# Shaping a minibinder for a STAS/SEC14 domain-containing protein

The target, a STAS/SEC14 domain-containing protein from Flammeovirga: MKFNQIYKSDFQEIGYNESYQIIKSTWNTPINLSEKIYRQELNQYFDILKQTTPKNVLVDAVKAYYQILPETQEWMQKRSFEIHKEVNLKKMAWLVSSDLFSQMTFDQAIENLNEVVEFQLKYFDDLDDAQNWLK

The starting binder, 82 residues long: MLTAEERAREAEKDIVSELLGIVAVSVGFGNDYETLYERAEEFFERNRDKLTPRVIGLMEDALAAIRELAEKQRERRRRAAQ

The predicted pose of the binder on its target:
């Protein structure tokens, strides 16, 4: 699956597959980043979603090492929901480290909620699995 | 034209979607799960009177799972701080 790059910074790369209507956002943030830069990168992601109105999103968070403050976390949660609803996002796949993935024992509870709504949320430790789920 | 029951069902779907939106980014980025739990729990309690008993049960299961993630994260942070 090929993604045409539409944005790149030191901390995030965003590509678009127009045929499948998938945005792929790849994060590479050091532990010692800043709140300001992180918010700027999130706003770039949100702006691109509004511009492209994709059906599905893949977030590669394997190297997303920066940990935001609680206030920023709440801002991000609210903005993400607002924008994902605005663009009518259908599927959101997260690629996470194998270490984090192995600690996720809650998947069944989230999958049961997925069945109540049209929006689908899923976590992966393999890129090909994530991409195949989004097709 | 939607009936009252159809409007209630659509409102329930919106509430579930918002909870999933709250969960999605914080779990994926590995953010602070205690903060996630607190927000998700507050959101659920604010809306529970608009939900069917089945969906209430599903949301309670999700909150319990998030709480487990938060407990695991707290233990990892405690070990790293030694």

The site is largely hydrophobic. Binder helix 1 lies across target W94, I110, L113, F119 and L121, beside a target helix bearing Q73, Q77 and F81. Binder helix 3 meets target Q103 and F106.

All structures and outcomes here come from computer prediction, and none has been confirmed by experiment. Every swap is in the binder and is made on the best design so far.

## Trial 1

What do S17H and S26G do? In helix 1, S17 grazes target F81 and V117, while S26 hydrogen-bonds to target Q73 and Q77.

Predicted affinity rises, and both swaps are carried forward. H17 rests against target F81 and F119, whereas G26 gives up the hydrogen bonds. A ring may suit these aromatic neighbors better than a small hydroxyl, though neither swap is tested alone.

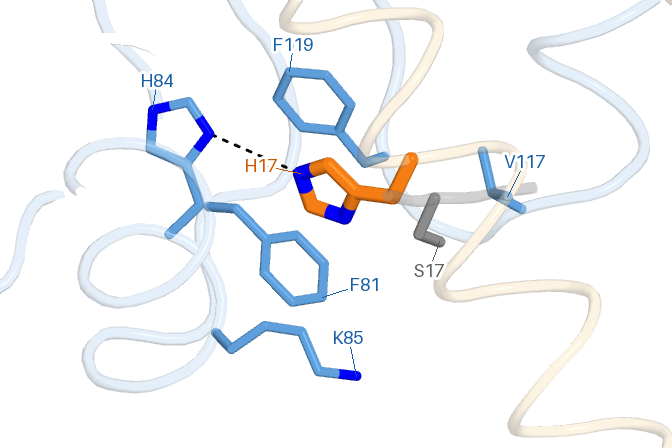
S17H near target F81 and F119, with the old side chain gray, the new one orange and target residues blue. Here and below, any dashes link polar atoms that lie close in one sampled model; a bond that most other predictions lack is treated as absent in the text.

## Trial 2

How do L20F and E68I fare? L20 sits among target I110, L113, F119 and L121, and E68, in helix 3, hydrogen-bonds to target T105.

This is a poorer predicted binder. F20 also reaches target N114 and V117, but I68 cannot keep the hydrogen bond. Crowding at 20 or the lost polar contact could be responsible.

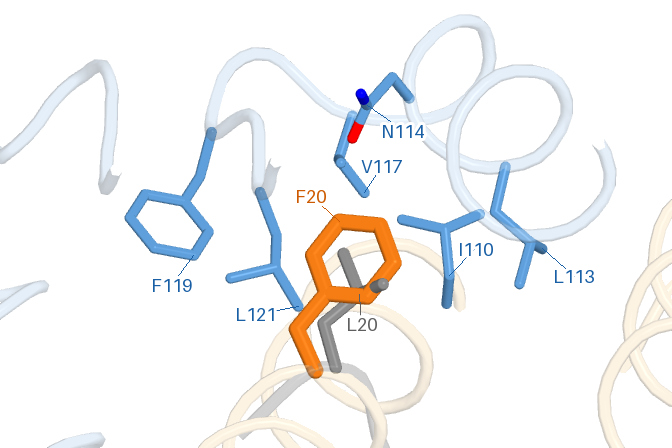
L20F among target I110, L113, F119 and L121.

## Trial 3

What if L20F comes with L69V? L20 occupies its hydrophobic pocket, and L69, in helix 3, leans on target Q103 and F106.

Predicted affinity falls. F20 again spreads to target N114 and V117, while the shorter V69 loses Q103. The repeat casts suspicion on phenylalanine, whose rigid ring may fit less well than leucine.

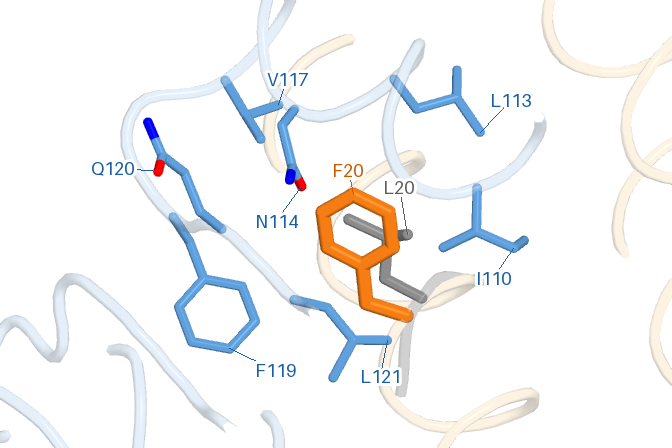
L20F beside target L113, N114, V117 and F119.

## Trial 4

What comes of K13V and V23I? K13 skims target V116, V117 and E118, and V23 hydrogen-bonds through its backbone to target Y123.

Predicted affinity holds steady, so neither swap is kept. V13 meets target V117, and I23 adds I110 while preserving the backbone bond. These hydrophobic contacts may be too peripheral to matter.

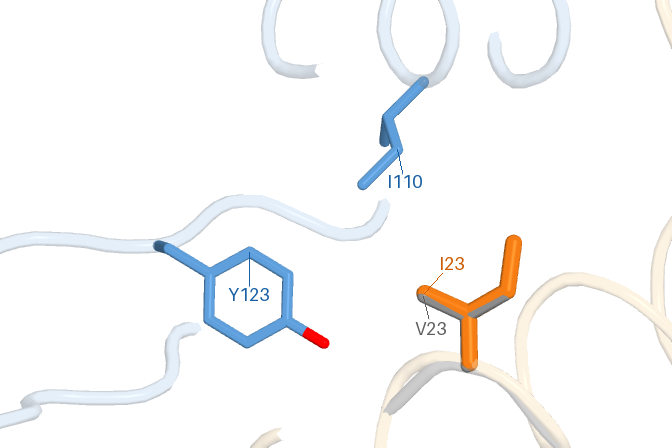
V23I near target I110 and Y123.

## Trial 5

Where do G21V and V25Y lead? In helix 1, G21 only brushes target Q77, while V25 lies against target Q73, M76 and Q77.

The result is a better predicted binder, and both swaps join the best design so far. V21 covers target S80, F81 and H84. Y25 reaches in among target F46, M76, M92 and W94 and hydrogen-bonds to Y45 and H84. Tyrosine plausibly suits this pocket because its ring fills hydrophobic space while its hydroxyl finds polar partners.

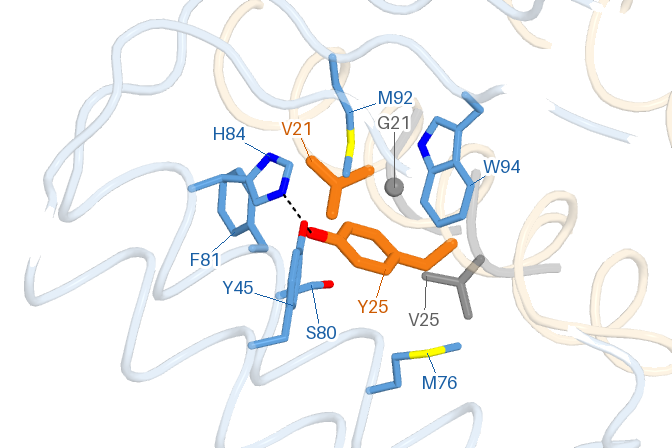
V25Y and G21V among target Y45, F81, H84, M92 and W94.

## Trial 6

What follows from A24M and K72Q? A24 sits against target W94 and L121, and K72, in helix 3, hydrogen-bonds to the backbone of target Q103.

Predicted affinity drops. Q72 loses that bond. M24 extends to target H84, M92 and F119, while binder Y25 loses its packing against target F46 and H84. Methionine may be competing for the tyrosine's space.

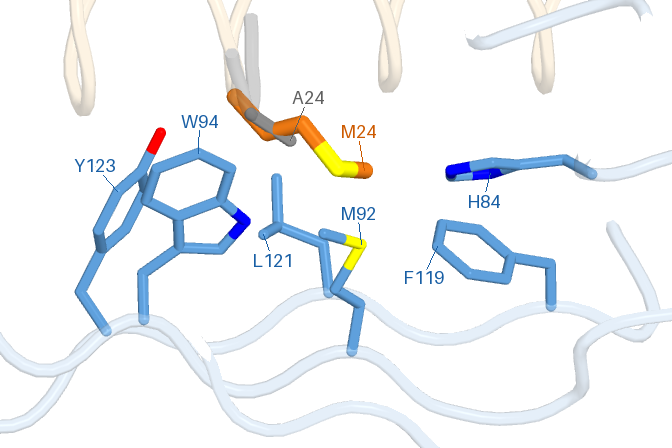
A24M near target H84, M92, W94 and L121.

## Trial 7

How does the binder respond to V16W and N31V? V16 nestles against target L113, V116 and V117. N31, in a loop, touches target Q67 and hydrogen-bonds to the backbone of target Y65.

It becomes a poorer predicted binder. W16 loses target V116, and V31 trades the hydrogen bond for contact with target I68 and Q73. Either excess bulk or the missing amide might explain the decline.

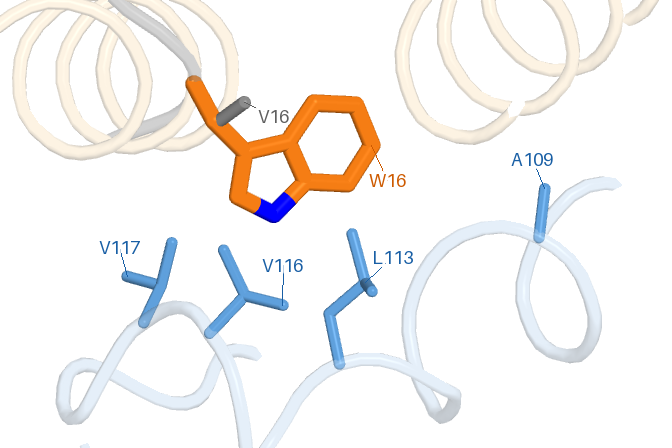
V16W beside target L113, V116 and V117.

## Trial 8

What happens with E18D and V21L? Both binder residues touch target F81, and V21 also meets S80 and H84.

Predicted affinity is about the same, and the pair is set aside. D18 keeps target F81, while L21 exchanges S80 for F119. This patch seems to accept modest changes in length.

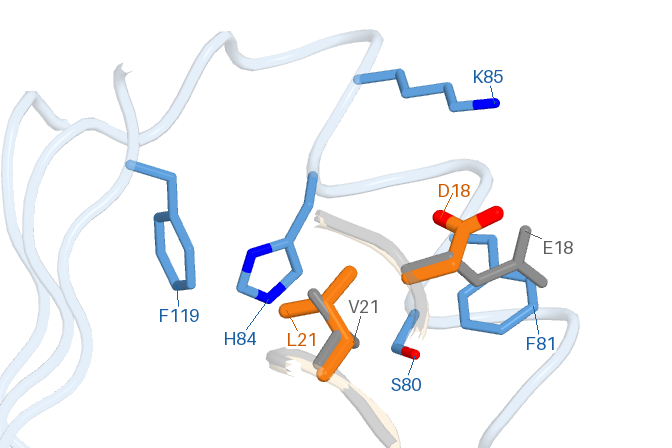
V21L and E18D near target F81, H84 and F119.

## Trial 9

What is the effect of V23I with R76A? V23 has its backbone bond to target Y123. R76, in helix 3, forms a salt bridge with target D99 and a hydrogen bond with Q103.

There is no clear change in predicted affinity, and neither swap stays. I23 again adds target I110, while A76 makes no lasting contact. The arginine's bonds probably contribute little, as is common for exposed polar contacts.

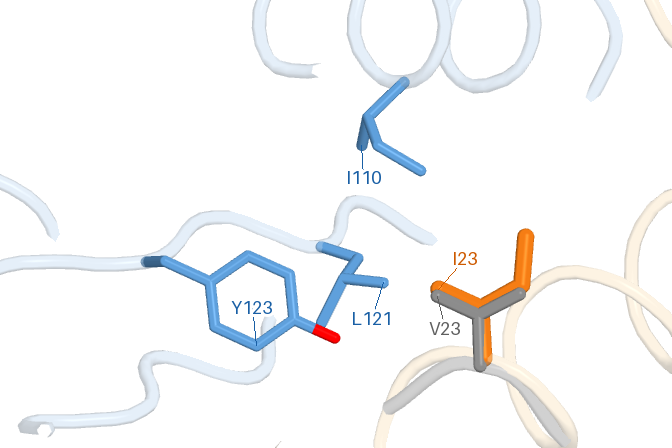
V23I beside target I110, L121 and Y123.

## Trial 10

How do F29M and K72D play out? F29, at the end of helix 1, sits among target W27, L42, V59, A61, A64 and W94. K72 bonds to the backbone of target Q103.

The design is a comparable predicted binder and is not adopted. M29 retains target W27 and W94 and gains a backbone hydrogen bond to Y38, while D72 loses the Q103 bond. That bond appears dispensable, making A24M the likelier cause in trial 6.

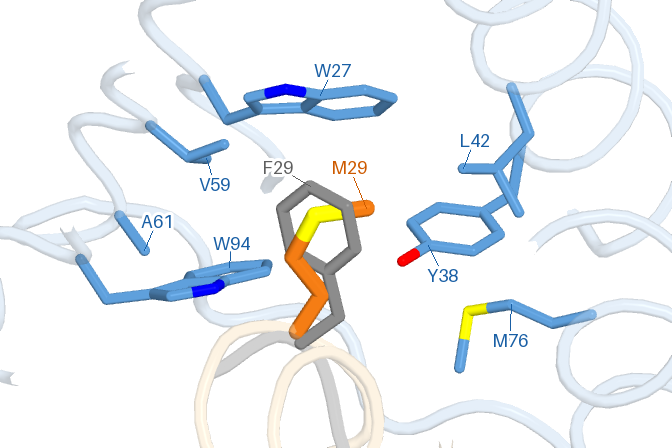
F29M among target W27, Y38 and W94.

## Trial 11

What do H17Q and A24Y bring? H17 rests on target F81 and F119, and A24 on target W94 and L121.

Predicted affinity falls sharply. Q17 keeps the same partners. Y24 adds target I110, K122 and Y123 and hydrogen-bonds to the backbone of L121, but binder L20 loses target F119. As with methionine, a large residue at 24 probably disturbs how its neighbors sit.

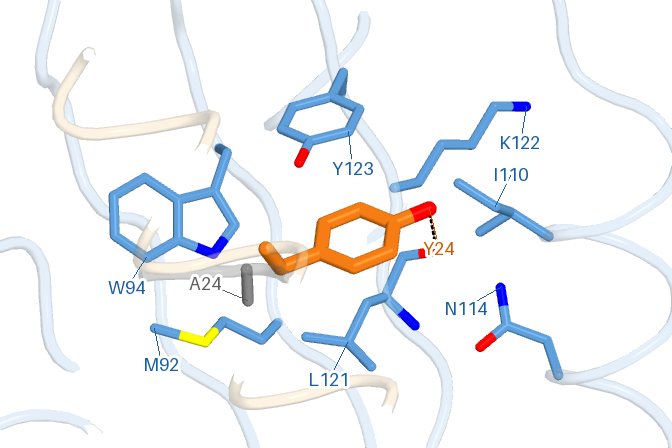
A24Y near target W94, I110, L121 and Y123.

## Trial 12

What about V16R and L20I? V16 touches target L113, V116 and V117, next to the pocket where L20 meets target I110, L113, F119 and L121.

Together they make a poorer predicted binder. R16 keeps its neighbors and hydrogen-bonds to the backbones of target N112 and L113, while I20 exchanges I110 for N114. A charge may be unwelcome on this hydrophobic patch, or the pocket may prefer leucine's shape.

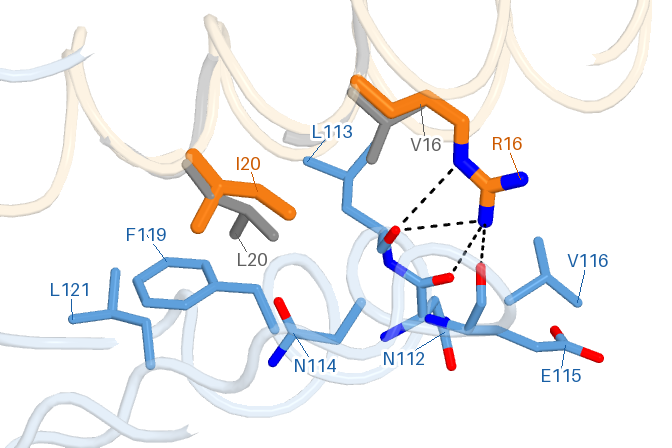
L20I and V16R near target N112, L113, F119 and L121.

## Trial 13

Where do V23F and K72H leave the design? V23 bonds through its backbone to target Y123, and K72 to the backbone of target Q103.

Predicted affinity stays level, so the best design so far stands. F23 adds target I110 and keeps the Y123 bond, while H72 scarcely reaches Q103. Position 23 likely tolerates different side chains because its bond needs only the backbone.

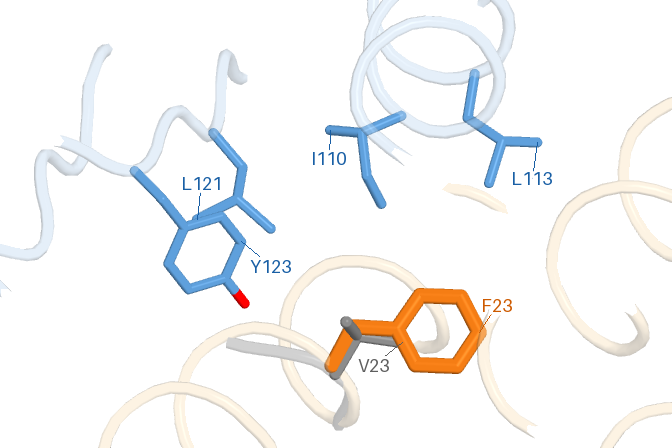
V23F beside target I110 and Y123.

## Trial 14

What results from V21G and F29I? V21 covers target S80, F81 and H84, and F29 fills the pocket lined by target W27, L42 and W94.

Predicted affinity is essentially unchanged, and the swaps are dropped. G21 has no stable contact. I29 keeps target W27, A64 and W94, adds M76 and bonds through its backbone to Y38. Losing the valine so cheaply suggests that Y25 supplied most of the gain in trial 5.

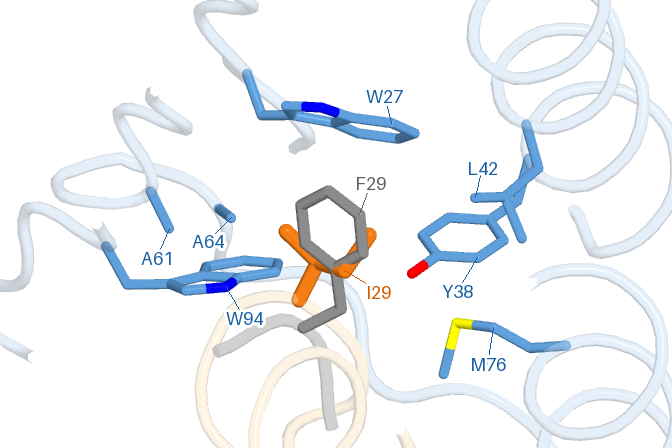
F29I among target W27, Y38, A64, M76 and W94.

## Trial 15

How does F29M do alongside R39Q? F29 sits in its pocket by target W27 and W94, and R39, in helix 2, forms a salt bridge with target E74.

This is an equivalent predicted binder, and it is not kept. M29 touches target W27, M76 and W94, while Q39 hydrogen-bonds to target Q77 and the backbone of P70. These bonds may replace the salt bridge, and the pocket again seems content without a ring.

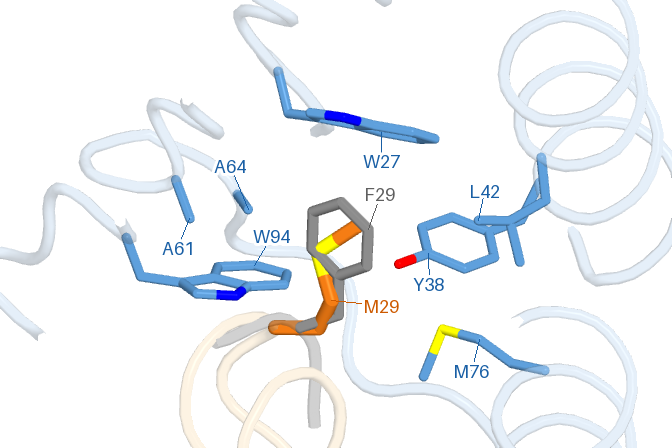
F29M near target W27, M76 and W94.

## Trial 16

What do L20F and I22V do together? L20 lies among target I110, L113, F119 and L121, and I22 leans on target Q77.

The design is a far poorer predicted binder. F20 adds target N114 and V117 as before, and V22 still meets Q77. Phenylalanine is the common thread with trials 2 and 3, but the contacts do not explain the larger fall.

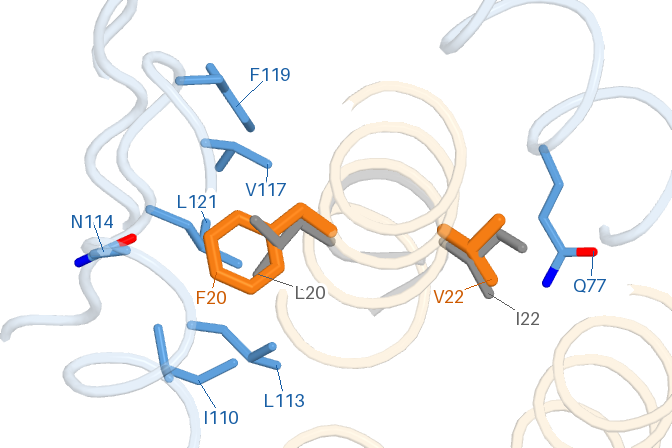
L20F and I22V near target Q77, L113, F119 and L121.

## What this target wants

The best design overall comes from trial 5 and carries S17H, G21V, V25Y and S26G. It is a far better predicted binder than the start, with a confidently modelled interface.

Its sequence: MLTAEERAREAEKDIVHELLVIVAYGVGFGNDYETLYERAEEFFERNRDKLTPRVIGLMEDALAAIRELAEKQRERRRRAAQ

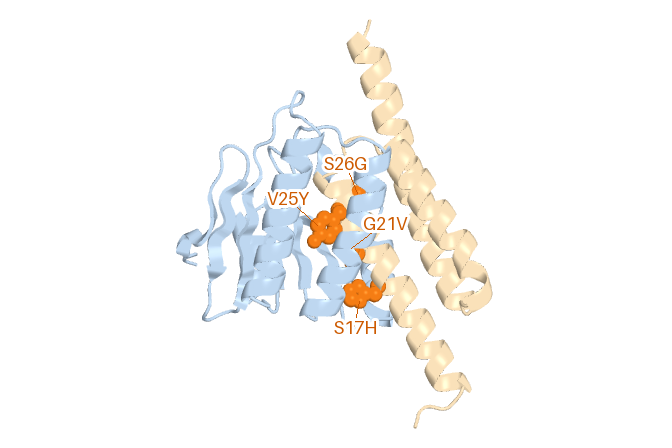
The final complex, with the target pale blue, the binder pale orange and side chains that differ from the start as orange spheres.

Binder helix 1 carries the interface. The predictions favor tyrosine at 25, filling the pocket by target M92 and W94 and hydrogen-bonding to Y45 and H84. They also favor a small alanine at 24, leucine at 20 and a compact valine at 16, with histidine at 17 against target F81 and F119, paired with glycine at 26.

Binder position 29 accepts phenylalanine, methionine or isoleucine. Positions 21 and 23 are forgiving, and the polar contacts of R39, K72 and R76 look replaceable.

Since swaps came in pairs, individual blame is inferred, but the predictions argue against bulk at 24, phenylalanine or isoleucine at 20, and tryptophan or arginine at 16. On this target, a side chain that fits its space appears to matter more than one that touches more residues.